Researcher: The target is the Ysc84 actin-binding domain-containing protein from Caulobacter sp. Root655: MEGKLPDEKIDRAVKTMESWATSWPCDGEIGAVFFTATVNLHATVNGVPLKFFGNAGGIFGLGGDKIGGVLFSDNILALFFNTKTFEYHGFPHYTGVVFFDDDFNVLGHFEGDGIGLAGGLGGGLGGWNWDG

The starting minibinder is: SKEKVEEIVELLLNMSKEEAEEVADKVFNRTYNEAGYNAVRIWVRYMLRKLENATREGKKEFFESFLEGLGDEQLNVILDAIKEVKAERAAKQ

Predicted structure:
Amino acid sequence: MEGKLPDEKIDRAVKTMESWATSWPCDGEIGAVFFTATVNLHATVNGVPLKFFGNAGGIFGLGGDKIGGVLFSDNILALFFNTKTFEYHGFPHYTGVVFFDDDFNVLGHFEGDGIGLAGGLGGGLGGWNWDG
Amino acid sequence: SKEKVEEIVELLLNMSKEEAEEVADKVFNRTYNEAGYNAVRIWVRYMLRKLENATREGKKEFFESFLEGLGDEQLNVILDAIKEVKAERAAKQ
Repeated sequence: MEGKLPDEKIDRAVKTMESWATSWPCDGEIGAVFFTATVNLHATVNGVPLKFFGNAGGIFGLGGDKIGGVLFSDNILALFFNTKTFEYHGFPHYTGVVFFDDDFNVLGHFEGDGIGLAGGLGGGLGGWNWDG
Repeated sequence: SKEKVEEIVELLLNMSKEEAEEVADKVFNRTYNEAGYNAVRIWVRYMLRKLENATREGKKEFFESFLEGLGDEQLNVILDAIKEVKAERAAKQ
């Protein structure tokens, strides 16, 4: 089991989170039960329907919501093939998901509408697949 | 509860960035696997850097928006983590 991520990798990932050029419409379905959440996202990228599924541990409310938003990635192939972990944060004014590979490089993120009942903060394992 | 949210917000507003990261470490290290924990650590660092330039009122609103959606058990986990970090830092002084 790997230990705490070095500050240098954290800082590099933070810098990457600040700038993105390419995006697609993306919808989300999120459910939470206090200490766990499920995150489902759906996007059509260049005619290809993709889906994300992940399970997060963390601190959350209780309930489920559907949200609309935007998927950002400057390397959609890496996002599709290399996503292994994610972070989810849901607030009344905005919701987000950040996608990472095995080395915690940021591969993309989802940003969407605010969320009420399923709000919170957490992370876990997840991945993108073809939705065909 | 409303009172518990208000208590936690005041504690968080008076914390350093480093203390807040330690609190997050305690909260999330307890509640999921190491892979998810590191992902959350990255976002917490990002969010705290964004908050460095916020007014006290902006920070208050941010913390309230996160905490008001949580139940008492979740709030207690956060409050306990805050108390632990404060106790650990006091013991080192």

Every structure and binding outcome here is a computational prediction, not a measurement.

The first trial is W43F. In binder helix 3, Trp43 touches target Glu87, His89, Phe91 and Leu121, hydrogen bonding to His89. Is the substitution predicted to strengthen or weaken binding?

Modeller: Neither, so the starting design remains our reference, the best design so far. Phe43 loses the hydrogen bond and the Phe91 contact but keeps the rest, suggesting that a smaller aromatic ring suffices.

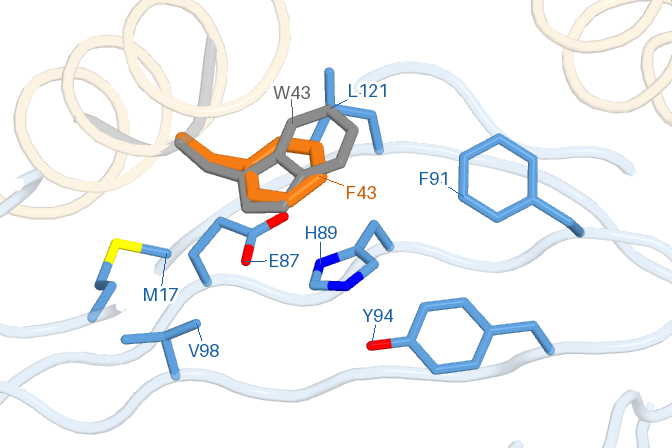
W43F, with the old side chain gray, the new one orange, and target residues including Glu87, His89 and Leu121 blue. In every panel, a dashed line is a polar contact in that particular model; a bond that most other predictions lack is treated as absent in the text.

Researcher: Ala39, also in helix 3, sits against target Glu87 and Phe100. Is A39Y a better predicted binder than the reference?

Modeller: No, it's predicted to be far poorer. Tyr39 additionally reaches target Thr85 and Phe104, while binder Ile42 loses Phe104. The large ring probably crowds a tight spot.

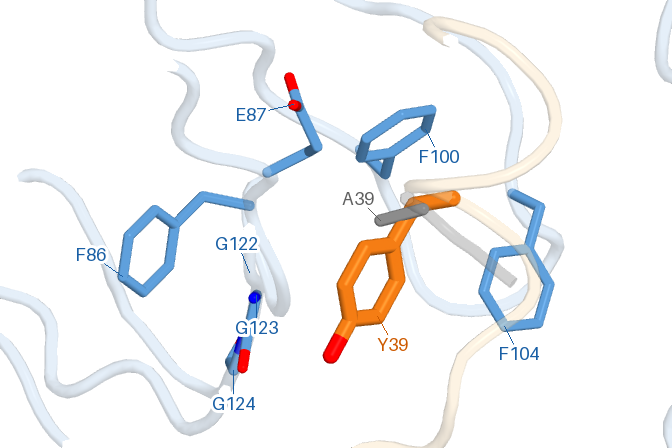
A39Y beside target Glu87, Phe100 and Phe104.

Researcher: Now A39Y comes with V27L, I42M and F62V. Val27 touches target Ile59, Phe62 meets target Phe91, and Ile42 nestles among target Leu5, Ile10, Ala13, Phe100 and Phe104. Is the predicted effect on affinity positive, negative or null?

Modeller: Strongly negative. Leu27 and Val62 only graze their partners, and Met42 shifts toward target Val14 and Met17. A39Y was already costly alone, so the others' share is unclear.

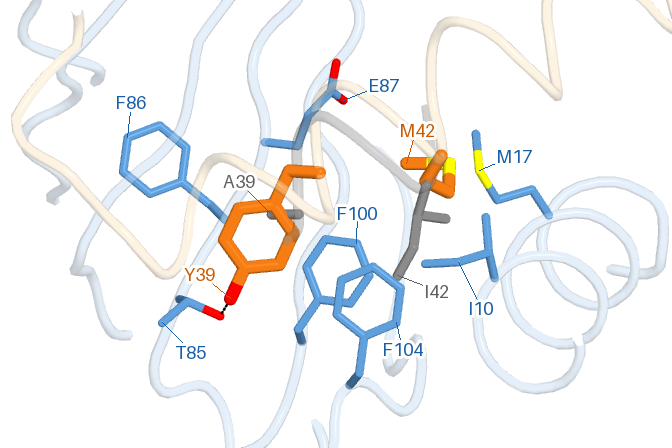
I42M and A39Y among target Ile10, Met17, Phe100 and Phe104.

Researcher: Assess whether G36R, I42E, R45V and Q74F damage predicted binding. Gly36 skims target Gly123 and Gly124, and Ile42 fills its hydrophobic pocket. Arg45 forms salt bridges with target Asp7 and Asp11, while Gln74 touches target Phe34, Phe35 and Ile59.

Modeller: They do, severely, and no reliable bound arrangement emerges. Burying a charge, removing salt bridges and crowding the glycines are all plausible causes.

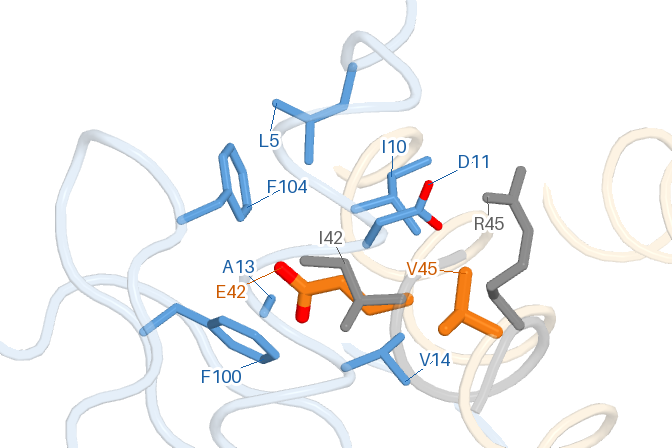
I42E and R45V overlaid on the reference pose, near target Ile10, Asp11 and Phe100.

Researcher: In helix 5, Val77 touches target Phe35 and Ile59. Is V77Q predicted to strengthen or weaken binding?

Modeller: Neither; predicted binding stays about the same. Gln77 keeps only Phe35, so this position's contact with Ile59 seems dispensable.

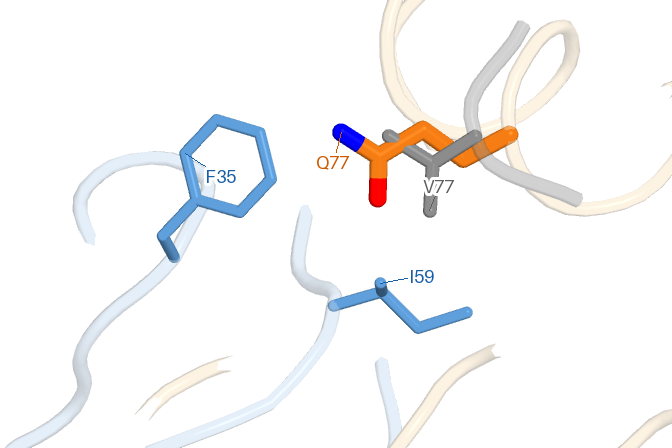
V77Q beside target Phe35 and Ile59.

Researcher: Next are R49F, F66G, L70R and I78V. Arg49 pairs with target Asp11, and Phe66 covers target Phe91, Gly120 and Leu121. Loop residue Leu70 meets target Ile59 and Phe60, while Ile78 grazes Ile59. Is this a better predicted binder?

Modeller: No, a much poorer one. Phe49 and Val78 make no lasting contact, and Gly66 hardly reaches Phe91. Arg70 keeps its neighbors and hydrogen bonds to the target's Gly119 backbone, which probably cannot repay the lost ring and salt bridge.

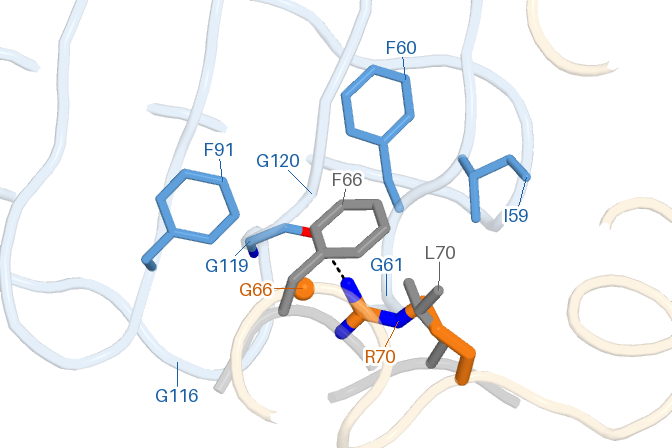
L70R and F66G near target Ile59, Phe60, Phe91 and Gly119.

Researcher: In helix 4, Phe62 rests on target Phe91. Is the computed effect of F62Y on affinity positive, negative or null?

Modeller: Positive, and this becomes the reference. Tyr62 still meets Phe91, while binder Trp43 loses contact with it. The aromatic packing survives, but the contacts don't explain the gain.

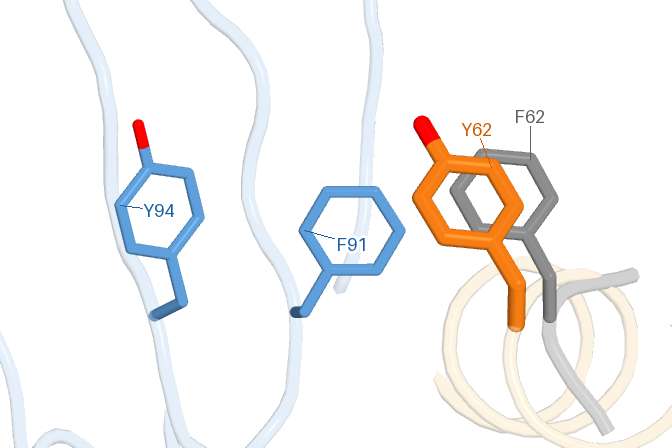
F62Y beside target Phe91 and Tyr94.

Researcher: Assess whether D25Y, Y46I, S65V and Q74M damage predicted binding. Asp25 pairs with target Lys4, Tyr46 touches target Val14 and Met17, Ser65 meets target Phe91, and Gln74 lies against target Phe34, Phe35 and Ile59.

Modeller: They do; predicted binding suffers greatly. Ile46, Val65 and Met74 keep those partners, but Tyr25 loses the salt bridge. Binder Asn38, Ile42 and Arg45 also lose interactions, suggesting that helix 3 sits less snugly.

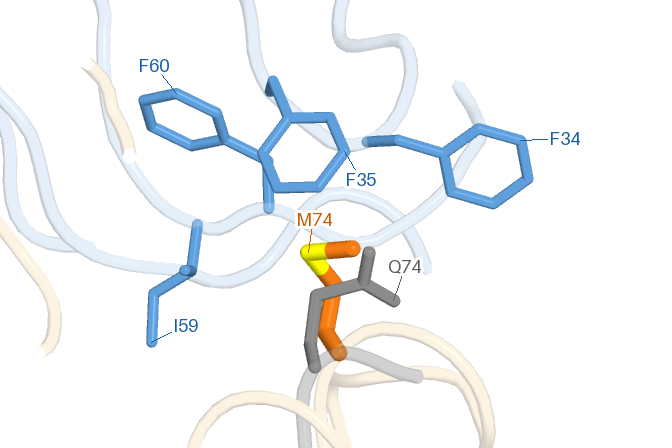
Q74M among target Phe34, Phe35 and Ile59.

Researcher: Consider E34D, A35D, R41M and S65G. Glu34 touches target Gly3, Ala35 target Thr85, Arg41 target Lys4 and Ile10, and Ser65 target Phe91. Is binding predicted to strengthen or weaken?

Modeller: Neither. Asp34 and Met41 disengage, Asp35 meets target Leu125, and Gly65 makes only glancing contact. Removing a positive charge near target Lys4, which now pairs with binder Glu21 instead of Asp25, may offset the losses.

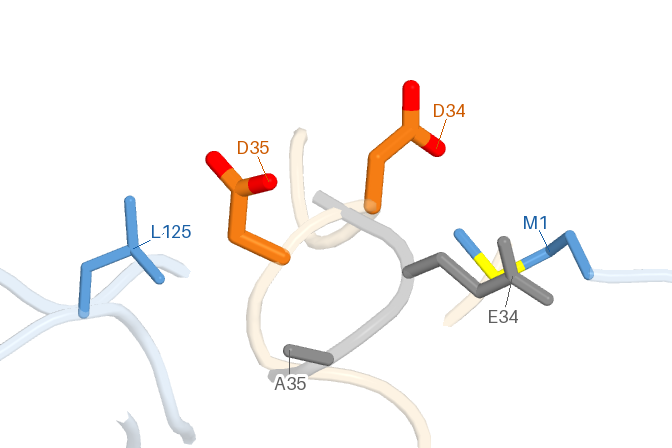
A35D and E34D near target Met1 and Leu125, with the old binder overlaid on the new pose.

Researcher: Trp43 now touches target Glu87, His89 and Leu121. Is W43Y expected to bind better than the reference?

Modeller: No, they're predicted to be on par. Tyr43 keeps those partners, again suggesting that different aromatic rings fit here.

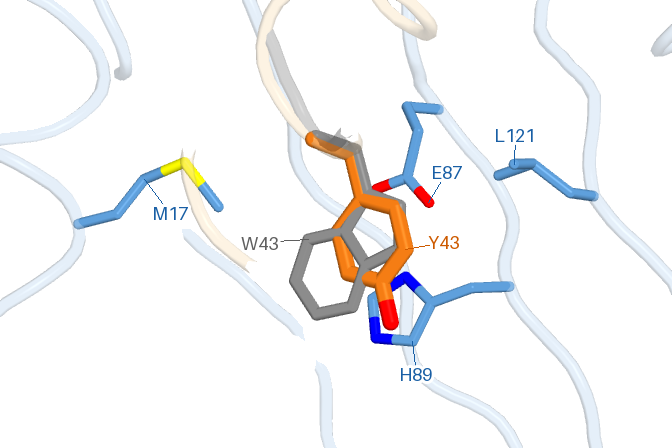
W43Y beside target Glu87, His89 and Leu121.

Researcher: Lys50, in helix 3, has no stable target contact. Is the predicted effect of K50Q on affinity positive, negative or null?

Modeller: Null. Gln50 brushes target Glu18, which gains a salt bridge with binder Arg49. Position 50 appears peripheral.

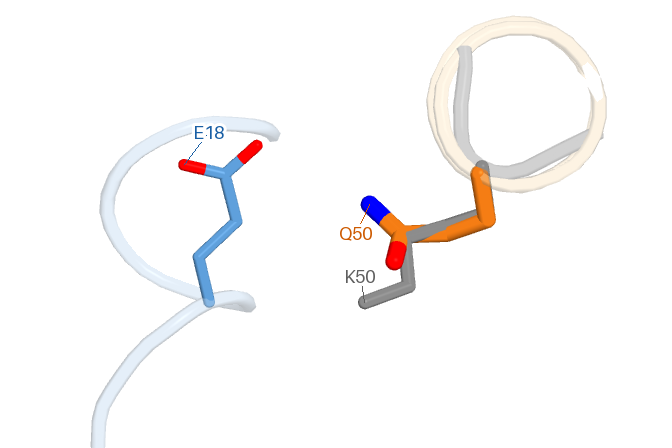
K50Q near target Glu18.

Researcher: Assess whether E34K, W43Y, S65D and V77I damage predicted binding. Glu34 touches target Gly3, Trp43 the patch around target His89, Ser65 target Phe91, and Val77 target Ile59.

Modeller: They don't; predicted binding improves, and all four join F62Y in the reference. Lys34 has no stable partner, Tyr43 and Asp65 keep theirs, and Ile77 meets target Phe35. In a binder loop, Thr31 gains target Gly58, while Asn33 touches target Gly57 and hydrogen bonds to the target's Asn55 backbone. That closer fit may help, but no single substitution can take the credit.

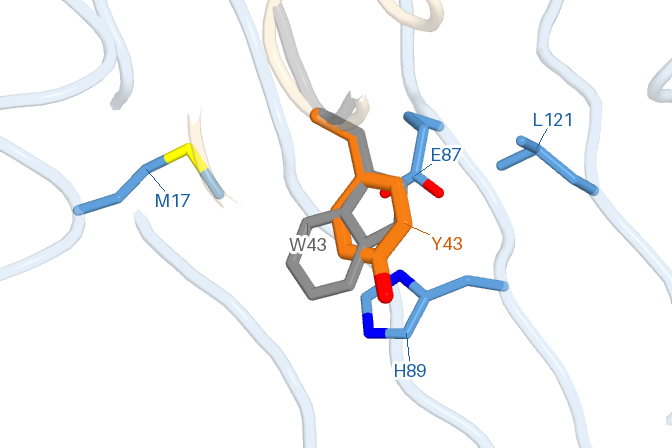
W43Y among target Met17, Glu87, His89 and Leu121.

Researcher: Take V27A, Y43F, R49K and F66E. Val27 touches target Ile59, Tyr43 sits by target His89, Arg49 grazes target Val14, and Phe66 covers target Phe91, Gly120 and Leu121. Is binding predicted to strengthen or weaken?

Modeller: Predicted to weaken. Phe43 keeps its contacts and Lys49 pairs with target Glu18, but Ala27 scarcely reaches Ile59 and Glu66 retains only Phe91. Lost hydrophobic packing is a likely cause.

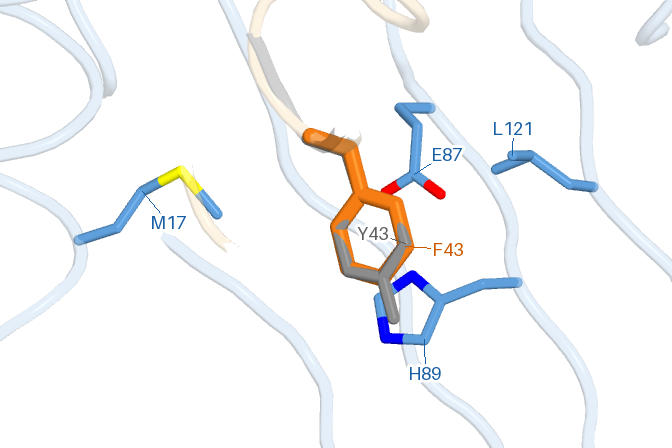
Y43F beside target Glu87, His89 and Leu121.

Researcher: Lys34, at the start of helix 3, has no regular target partner. Is K34N a better predicted binder?

Modeller: No, it's on par with the reference. Asn34 finds no partner either. Binder Asn33 loses its hydrogen bond to target Asn55, so that bond alone seems to matter little.

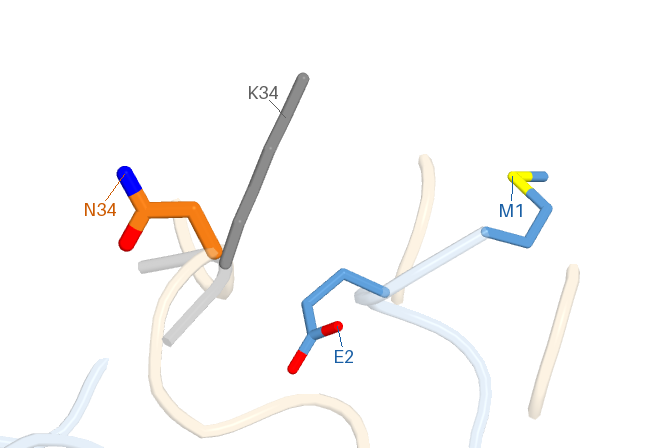
K34N near target Met1 and Glu2.

Researcher: Next come V27I, N33S, Y43W and E64K. Val27 touches target Ile59, Tyr43 sits by target His89, and Glu64 has no stable contact. Asn33 lies along target Ala56 and Gly57, hydrogen bonding to the target backbone at Asn55 and Gly123. Is the predicted effect positive, negative or null?

Modeller: Negative. Ile27 and Trp43 keep their partners and Lys64 stays free, but Ser33 lets go. Serine may be too short to bridge those strands, though this trial doesn't isolate it.

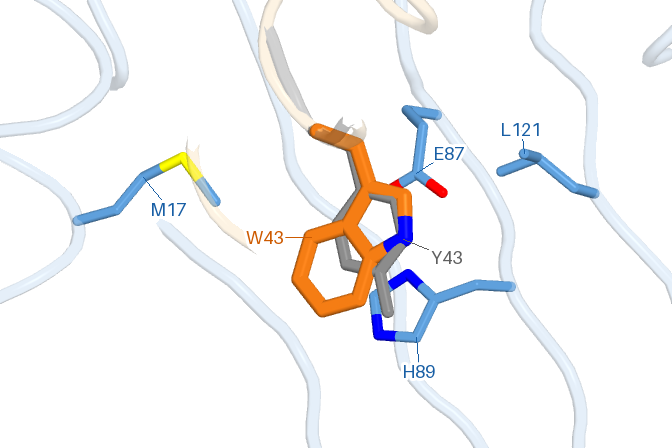
Y43W beside target Glu87, His89 and Leu121.

Researcher: Assess whether Y37F, A39V, V40I and Y46A, all in helix 3, damage predicted binding. Tyr37 has no lasting contact, Ala39 meets target Glu87 and Phe100, Val40 target Leu121 and Gly122, and Tyr46 target Val14, Met17 and Glu18.

Modeller: They do; predicted binding falls sharply. Phe37 stays free, Val39 adds target Phe86, Phe104 and Gly123, Ile40 trades Leu121 for Gly123, and Ala46 keeps only Val14. The helix is probably crowded near position 39 and underpacked at 46.

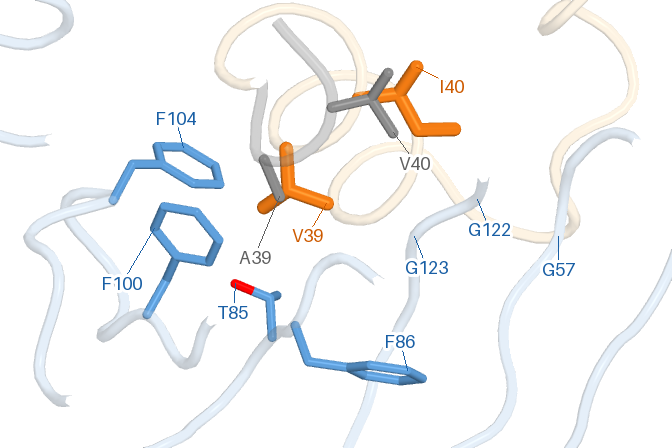
A39V and V40I near target Phe86, Phe100, Gly122 and Gly123.

Researcher: Consider G36D, I42L, F66I and Q74H. Gly36 skims target Gly123 and Gly124, Ile42 fills the pocket by target Phe100, and Phe66 covers target Phe91 and Leu121. Gln74 hydrogen bonds to the target's Phe34 backbone. Is binding predicted to strengthen or weaken?

Modeller: Predicted to weaken greatly, with no dependable placement of the binder. Both trials replacing Gly36 end this way, hinting at little room there, but both also change Ile42 and Gln74.

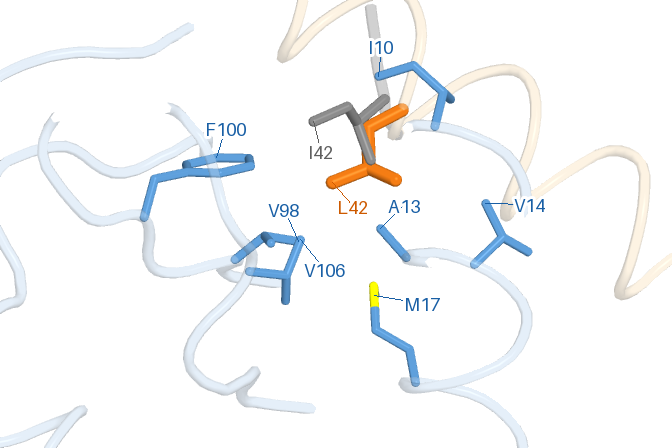
I42L among target Ile10, Ala13 and Phe100.

Researcher: Now T31K, K34L, A39S and E73V. Thr31 touches target Gly58, Lys34 is free, Ala39 meets target Glu87 and Phe100, and Glu73 rests on target Phe35. Is this a better predicted binder?

Modeller: No, a poorer one. Ser39 keeps its neighbors, but Lys31 and Leu34 have no stable partners and Val73 only brushes Phe35. Binder Asn33, Gly69 and Gln74 lose hydrogen bonds to the target backbone, suggesting looser interface edges.

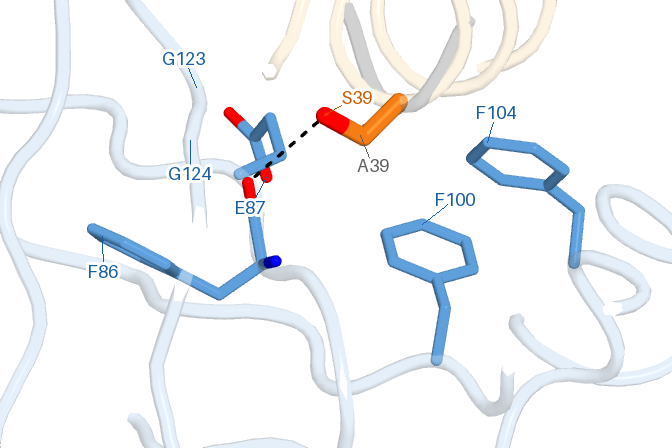
A39S beside target Glu87, Phe100 and Phe104.

Researcher: Take F28W, Y37P, Y46S and Q74Y. Phe28, in helix 2, touches target Gly58, Ile59 and Leu121, and Tyr37 is free. Tyr46 meets target Val14, Met17 and Glu18, and Gln74 target Phe34 and Ile59. Is the predicted effect on affinity positive, negative or null?

Modeller: Strongly negative, and the complex is too uncertain to assign contacts. Proline may distort helix 3, serine may sacrifice packing, and the larger rings may clash.

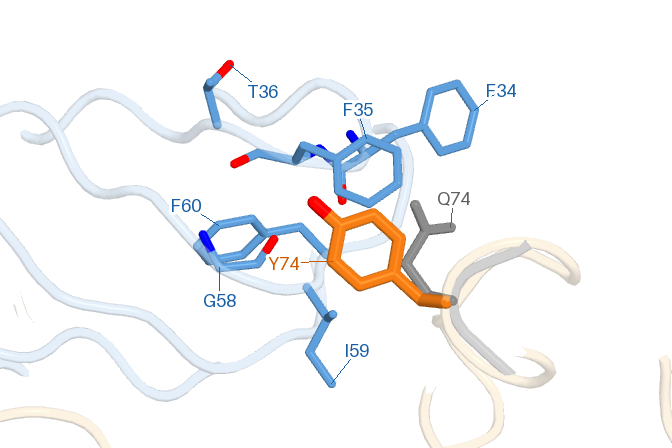
Q74Y overlaid on the reference pose, near target Phe34, Phe35 and Ile59.

Researcher: Which design is best overall?

Modeller: The reference carrying E34K, W43Y, F62Y, S65D and V77I. It has a confidently modelled interface and is predicted to bind better than the start: SKEKVEEIVELLLNMSKEEAEEVADKVFNRTYNKAGYNAVRIYVRYMLRKLENATREGKKEYFEDFLEGLGDEQLNIILDAIKEVKAERAAKQ

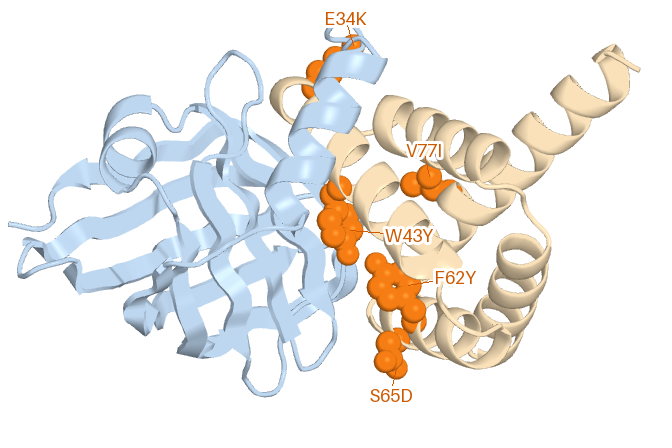
The whole final complex, with the target pale blue, the binder pale orange and the substituted side chains as orange spheres.

Researcher: What does this target want from a binder?

Modeller: The predictions favor a closely fitting helix 3, with small Ala39 against target Glu87 and Phe100, and an aromatic ring at 43, where Trp, Phe and Tyr all serve. They also prefer Tyr to Phe at 62, beside target Phe91.

Less certainly, because the evidence comes from combined substitutions, they favor tiny Gly36, hydrophobic Ile42 in its pocket, and Arg45 facing target Asp7 and Asp11. The same goes for the binder's aromatic Phe28, Tyr46 and Phe66 on nonpolar surfaces, and the amides of Asn33 and Gln74 reaching the target backbone.

Binder positions 34, 50 and 77 appear tolerant. The predictions argue against bulk at 39, even when it adds contacts, and probably against charge at 36 or 42 and removing the rings at 46 or 66.